The target is an HK97 gp10 family phage protein from Streptomyces.

Target sequence: MAARRRRGGGGRRRHPRGGARSSGITVTIEGLPELRQRLEQLPTEVKAACFRALKASGGAIVDGVKGRVKVDSGNLHSSVKARYENNRLRAEIGWWDRDDEYAVWQEFGTKSMPANPSLGPALEEEKQHLPGRLREEIRRAVT

Starting nanobody, numbered sequentially along its chain: EVQLVESGGGLVQAGGSLRLSCVASGINISNNVLAWYRQPPGNERDWVATIFDEFLLIADSVKGRFTVSRDNAKNTLYLQMNSLEPEDTATYYCWDRGNKIWGQGTLVTVSS

Predicted structure:
Amino acid sequence: MAARRRRGGGGRRRHPRGGARSSGITVTIEGLPELRQRLEQLPTEVKAACFRALKASGGAIVDGVKGRVKVDSGNLHSSVKARYENNRLRAEIGWWDRDDEYAVWQEFGTKSMPANPSLGPALEEEKQHLPGRLREEIRRAVT
Amino acid sequence: EVQLVESGGGLVQAGGSLRLSCVASGINISNNVLAWYRQPPGNERDWVATIFDEFLLIADSVKGRFTVSRDNAKNTLYLQMNSLEPEDTATYYCWDRGNKIWGQGTLVTVSS
């Protein structure tokens, strides 16, 4: 019997954006600066509109990542998620789990594997849409 | 007890300007979503402008001609109307969304 049943893969890359104890990778998206600066002063219905728009953007980035990850990337497709800091009008999307080390390798590549970015492109695409989502949700909430 | 009272309406020639006021009593409007609506004769009430905090939304039909402001010290909402057209003829109402109350309205008539 071959003694090898594990993937041969000992090479890991440190990810500068991961947490201190995590090899995961995330990106962030934030609402419009003028809204973020005044967030605590906004009426409740306006804050709720902002949070709905942010949630829609986080979902769009998750979906964009799912459309970009490769078939052989393990559980990346099923494990990408969004986390929200509503008090900052901010979302963070990606992978936090140590078992998602392949996310870093997929995003940045290795010596033997070209990059296949998913988080970066999904974020850049959604940056084009979030301002409109915010304006539309707010308009609906106040008219 | 809680009232919004509009004033400043009247007859004005096309191309003229008018400033409407909405004075609130029994509530502090500084933290509320406040709006102006108008009802042309024989038609439904249409949204004109909204203000909350330091942010303004203006209807496309009056953008560049109308603006909204408020004076928190006077507890008053304003609508500045410039370059008035006969189509702007309507009764203008202020609306406090938070308290869900309307003012009684002030009539603006724009003659050609």
């Amino acid at each position: 019997m071959a003694a090898r049943r594990r993937r041969g893969g000992g090479g890991r890359r440190r990810h500068p954006r991961g947490g201190a104890r995590s090899s995961g990778i995330t990106v962030t998206i934030e609402g419009l600066p003028e809204l973020r600066q005044r967030l605590e002063q906004l009426p409740t219905e306006v804050k709720a509109a902002c949070f709905r728009a942010l949630k829609a953007s986080g979902g769009a980035i998750v979906d964009g990542v799912k459309g970009r990850v490769k078939v052989d990337s393990g559980n990346l497709h099923s494990s990408v998620k969004a986390r929200y800091e509503n008090n900052r009008l901010r979302a963070e999307i990606g992978w936090w789990d140590r078992d998602d080390e392949y996310a870093v390798w997929q995003e940045f590549g290795t010596k033997s594997m070209p990059a296949n970015p998913s988080l970066g492109p999904a974020l850049e695409e959604e940056k084009q849409h979030l301002p409109g989502r915010l304006r539309e949700e707010i308009r609906r909430a106040v008219t | 007890e809680v009232q919004l009272v509009e004033s400043g309406g009247g007859l004005v020639q096309a191309g003229g300007s008018l400033r409407l006021s909405c004075v609130a009593s029994g509530i502090n409007i500084s933290n509320n979503v406040l709006a102006w609506y108008r009802q042309p004769p024989g038609n439904e009430r249409d949204w004109v402008a909204t203000i909350f905090d330091e942010f303004l939304l203006i209807a496309d039909s009056v953008k560049g001609r109308f603006t909204v402001s408020r004076d928190n010290a006077k507890n008053t909402l304003y609508l500045q109307m410039n370059s008035l057209e006969p189509e702007d003829t309507a009764t203008y109402y202020c609306w406090d969304r938070g308290n869900k109350i309307w003012g009684q309205g002030t009539l603006v008539t724009v003659s050609s």

All structures and outcomes here are computed, and none is measured.

What does N32H do in the binder's CDR1?

Result: Predicted binding is essentially unchanged, and the starting design stays the running best. Either side chain only grazes target P43, which suggests that this position contributes little.

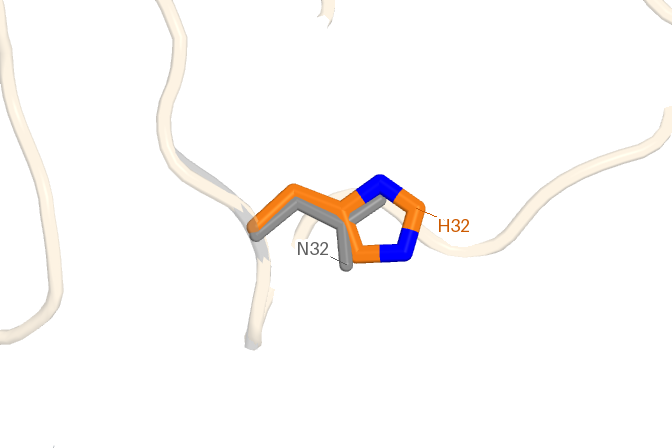
N32H has no target residue near enough to draw; close-ups show old side chains in gray, new ones in orange and target residues in blue. These views use one predicted model apiece and draw its polar contacts as dashes; the text follows the consensus of the predictions, so the two can differ.

How does F52M fare in CDR2?

Result: The swap is predicted to weaken binding greatly and is dropped. Binder F52 rests on a hydrophobic patch formed by target L42, P43, V46, I138 and V142. With methionine, the model finds no reliable pose, perhaps because a flexible chain cannot replace a broad, rigid ring.

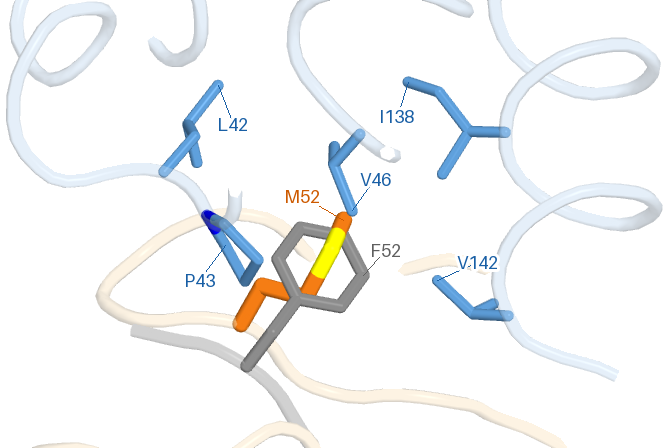
F52M with target L42, P43, V46, I138 and V142.

What about the CDR2 swap D53S?

Result: This variant is less likely to bind, by the model, and is set aside. Binder 53 trades its salt bridge with target R38 for a hydrogen bond to the backbone of target Q41. Binder R97 gains a salt bridge with target E45, but apparently neither gain repays the loss.

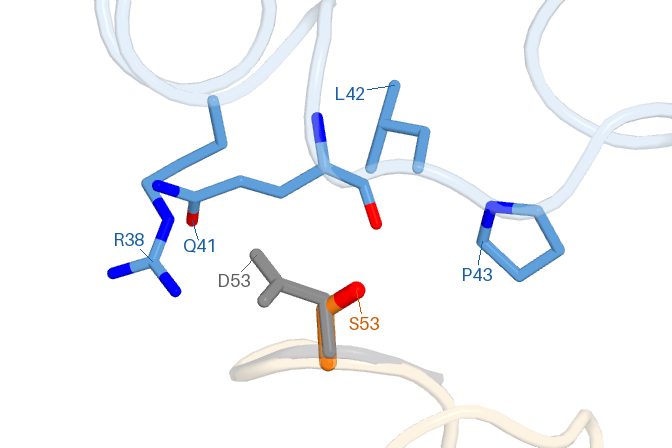
D53S with target R38, Q41, L42 and P43.

What happens with F52A?

Result: The variant is predicted to bind much more weakly and is discarded. No dependable pose emerges. Alanine is probably too small to cover the target's patch around V46 and I138.

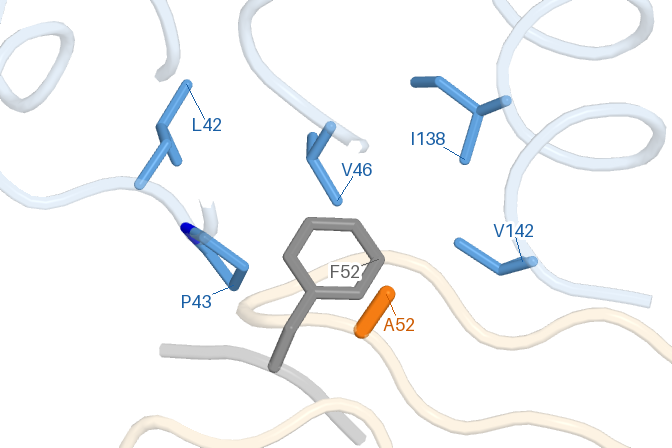
F52A with target L42, P43, V46, I138 and V142.

How does T50R affect CDR2?

Result: It is predicted to weaken binding sharply and is not kept. Binder T50 sits against target V142 and hydrogen-bonds to its backbone. Arginine leaves the placement uncertain, plausibly because it is too long for this spot and brings positive charge near target R139.

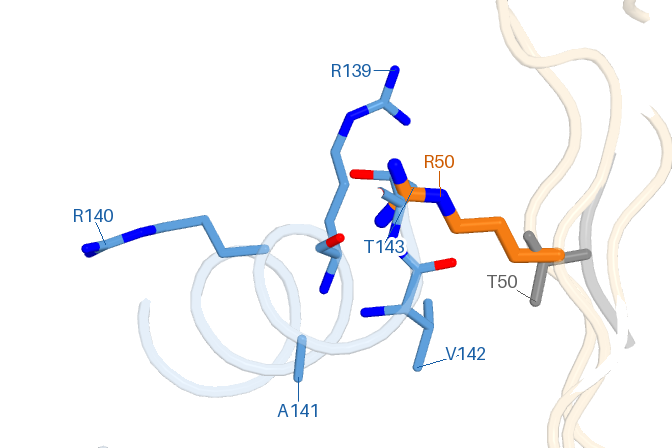
T50R, overlaid on the earlier pose, with target R139 through T143.

What do V33T, F52L, F55A and R97Y do together?

Result: By the model, this variant is far less likely to bind, so the running best stands. Besides losing the ring at 52, it alters binder V33 (against target P43, E45 and V142), F55 (against target E34, L35, R38 and L42) and R97 (hydrogen-bonded to target A141's backbone). No convincing pose results, and the blame cannot be divided.

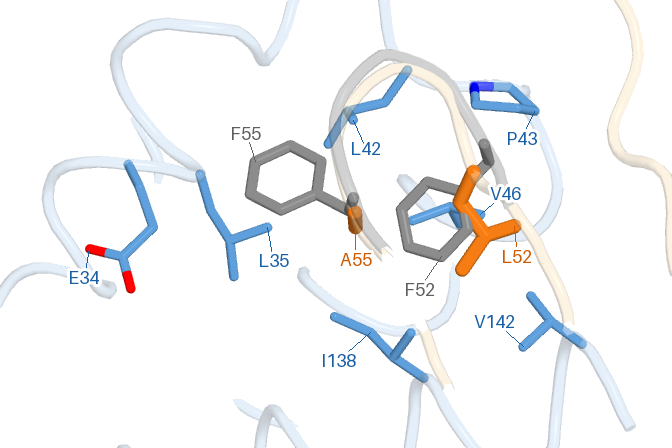
F52L and F55A, overlaid on the earlier pose, with target residues including L35, L42 and V142.

And N31F, T50D, D53W and R97P?

Result: Predicted binding is much weaker, and the set is dropped. The model cannot settle on a pose. Binder N31 only brushes target P43, so likelier causes are the charge placed beside target V142, the removal of an acid paired with target R38, or proline's inability to donate R97's hydrogen bond.

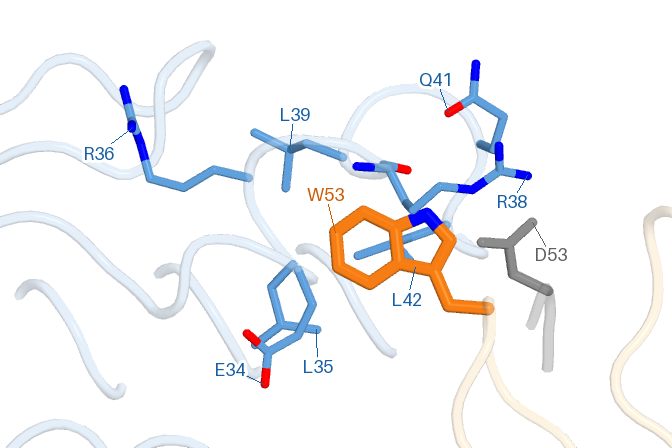
D53W, overlaid on the earlier pose, with target residues including R38, Q41 and L42.

What comes of T50V, D53I, L57I and R97S?

Result: These swaps are predicted to weaken binding greatly and are not retained. The binder shifts, and its V33 and F52 leave target P43. Binder V50 and I53 still touch target V142 and R38, respectively, but cannot form the former hydrogen bond and salt bridge. Binder I57 adds contact with target R135, and S97 hydrogen-bonds to target E45, apparently without compensating.

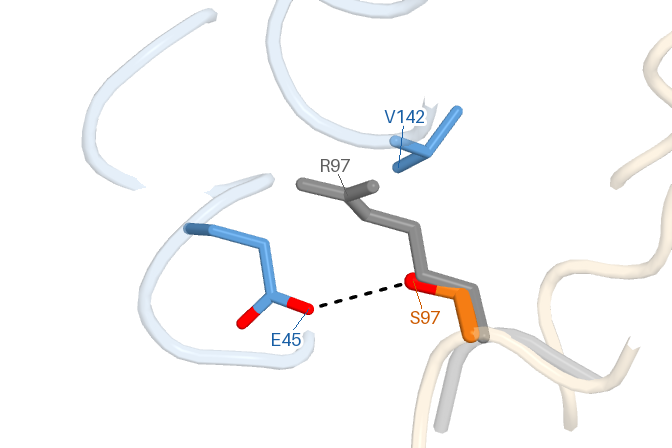
R97S with target E45 and V142, the old binder overlaid on the new pose.

How does CDR2 respond to F52R, D53E, L57F and I58M?

Result: The variant is far less likely to bind, by the model, and is discarded. It has no trustworthy pose. Arginine at binder 52 would put a charge on the hydrophobic patch, though the other swaps may contribute, including those at L57, which lies against target R139, and I58, which skims it.

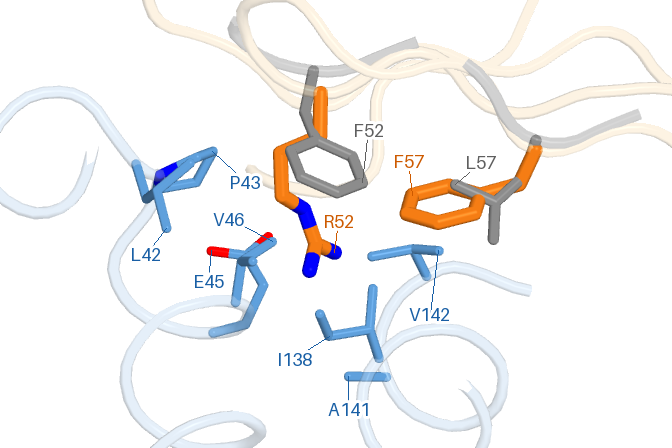
F52R and L57F, overlaid on the earlier pose, with target residues including V46, I138 and V142.

What does D53E do alone?

Result: It is predicted to weaken binding greatly, leaving the running best unchanged. Glutamate keeps the charge that pairs with target R38, yet yields no reliable pose. Aspartate's shorter reach, or its effect on loop shape, may matter as well as charge.

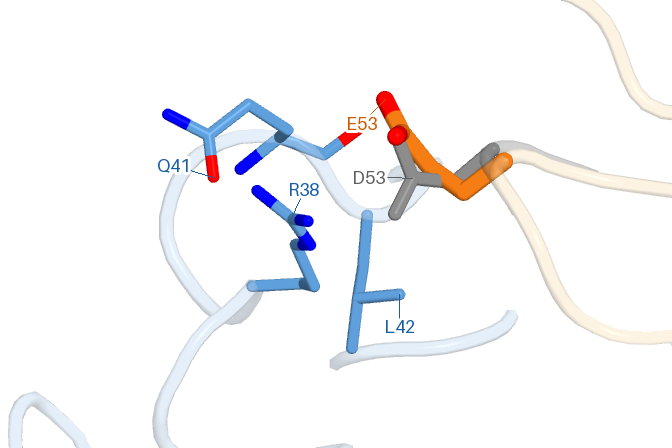
D53E with target R38, Q41 and L42.

What follows from V33M, F52S, D53Q and E54Y?

Result: This variant is predicted to bind far more weakly and is set aside. Its placement is unresolved. It enlarges binder 33 beside target P43, removes the ring at 52 and neutralizes both acids paired with target R38, so several causes are plausible.

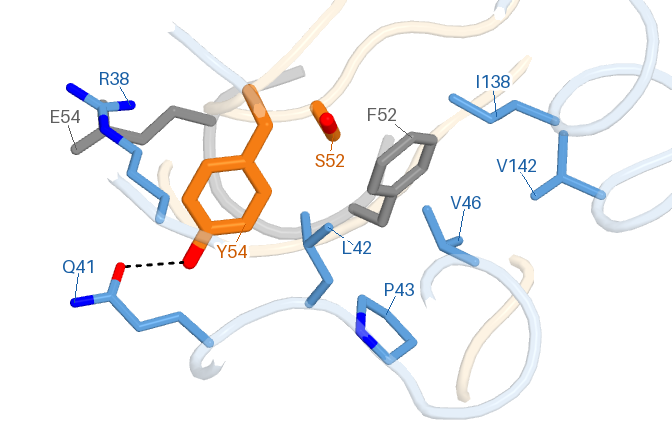
E54Y and F52S with target residues including R38, L42, V46 and V142.

How does T50S fare?

Result: The swap is predicted to strengthen binding, and this variant becomes the running best. Serine keeps both the contact with target V142 and the hydrogen bond to its backbone. Binder D53 now also touches target L42, and binder R97 forms a salt bridge with target E45. Shedding a methyl group may let the surfaces settle together more comfortably.

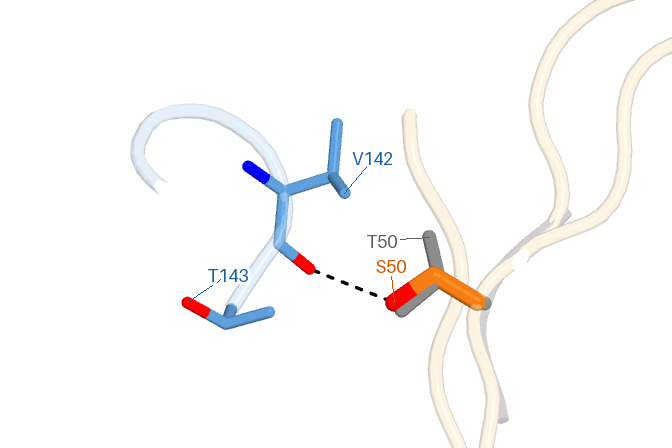
T50S with target V142 and T143.

What about N31S, N32L, S50T and F52V?

Result: Predicted binding is far weaker than for the running best, so none is kept. The pose moves: binder V52 touches only I138 of the target's patch, and T50 lacks the hydrogen bond to target V142. Binder S31 grazes target R38 and Q41, L32 makes no lasting contact, and D53 approaches the like-charged target E34. The smaller side chain at 52 is a likely contributor.

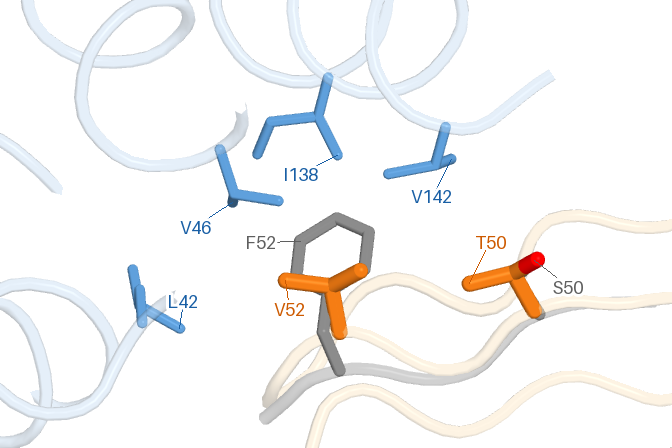
F52V and S50T with target L42, V46, I138 and V142, the old binder overlaid on the new pose.

What is the effect of N31G, F52Y, D53N and R97S?

Result: The model makes this variant much less likely to bind, and it is dropped. No dependable pose is found. The swaps remove the charges that pair with target R38 and E45, and add a hydroxyl at the hydrophobic patch. Tyrosine cannot be judged separately from the rest.

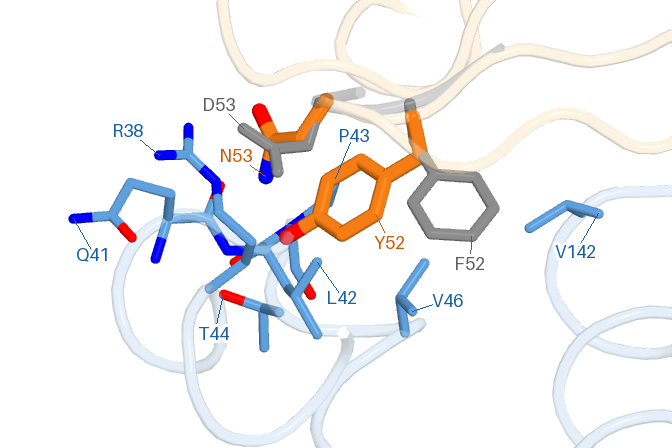
F52Y and D53N, overlaid on the earlier pose, with target residues including R38, L42 and V46.

How do F52L, D53A, F55P and L57P work together?

Result: They are predicted to weaken binding severely, and the running best stays. The model cannot place the binder with confidence. CDR2 loses its phenylalanine rings and the aspartate facing target R38, while the prolines may distort its backbone.

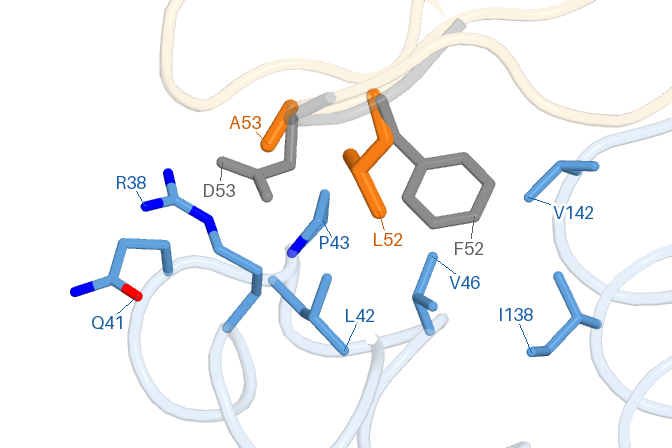
F52L and D53A, overlaid on the earlier pose, with target residues including R38, L42 and I138.

What do N32H, F52W, E54Q and G98T bring?

Result: This variant is predicted to bind more tightly and takes over as the running best. Binder W52 covers target P43, V46, I138 and V142, though not L42. In CDR3, T98 touches and hydrogen-bonds to target E45, which glycine only grazed. Binder Q54 stays against target R38 without a salt bridge, H32 remains peripheral, and R97 loses its salt bridge with target E45. The larger ring and new hydrogen bond are plausible gains, but neither is tested alone.

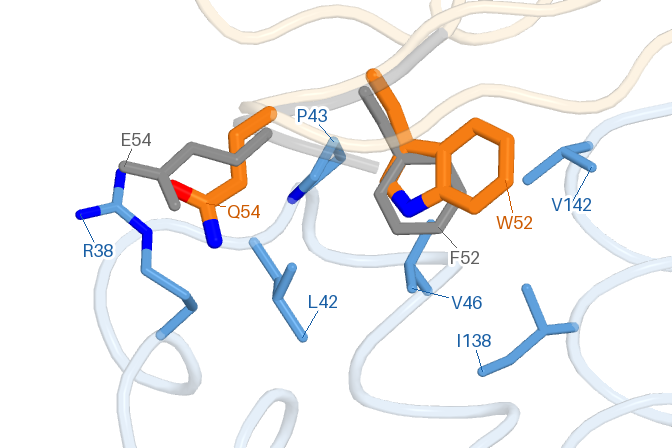
F52W and E54Q with target R38, L42, P43, V46, I138 and V142.

What happens with N31K, V33T, F55N and K100D?

Result: The variant is more likely to bind, by the model, and becomes the running best. Binder T33 keeps valine's contact with target V142 and adds a hydrogen bond to target E45. Binder K31 lightly brushes target E40 through P43, N55 gives up phenylalanine's packing, and position 100 has no steady contact before or after. The new hydrogen bond may help, as may trading a positive charge for a negative one near an arginine-rich target, but the credit is shared.

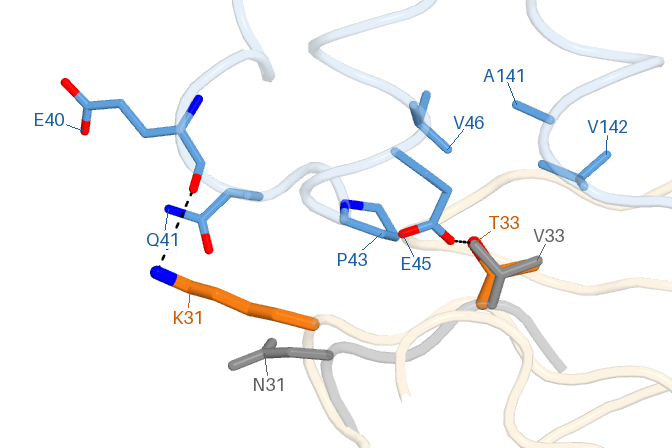
V33T and N31K with target residues including Q41, P43, E45 and V142.

The best design overall carries N31K, N32H, V33T, T50S, F52W, E54Q, F55N, G98T and K100D. It is predicted to bind far more tightly than the start, with a confidently modelled interface.

Final sequence: EVQLVESGGGLVQAGGSLRLSCVASGINISKHTLAWYRQPPGNERDWVASIWDQNLLIADSVKGRFTVSRDNAKNTLYLQMNSLEPEDTATYYCWDRTNDIWGQGTLVTVSS

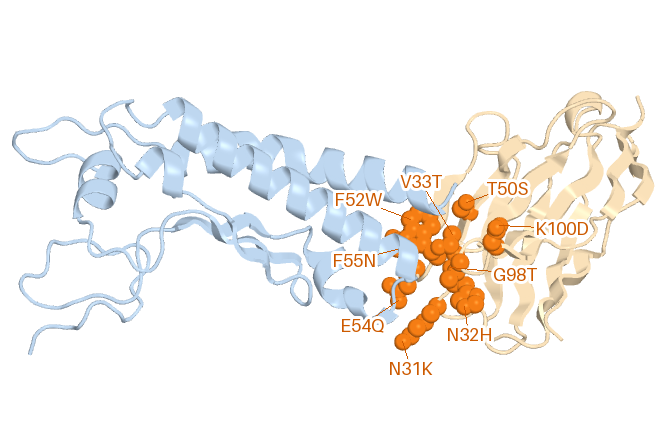
The final complex, with the target pale blue, the binder pale orange and side chains that differ from the start as orange spheres.

What does this target want from a binder?

The predictions favor phenylalanine or tryptophan at binder 52, covering target P43, V46, I138 and V142. They favor a small hydroxyl side chain at 50, preferably serine, to meet target V142's backbone, and aspartate at 53 to pair with target R38.

Around that core, the best design offers T33 and T98 to target E45 and R97 to target A141's backbone. Binder L57 rests on target R139, while Y37, W47 and W95 meet target T143. Binder 32 tolerates histidine, and the acid at 54 and ring at 55 appear dispensable in the combinations kept.

The predictions argue against smaller or non-aromatic side chains at 52, a bulky charged residue at 50, and replacing D53, even with glutamate.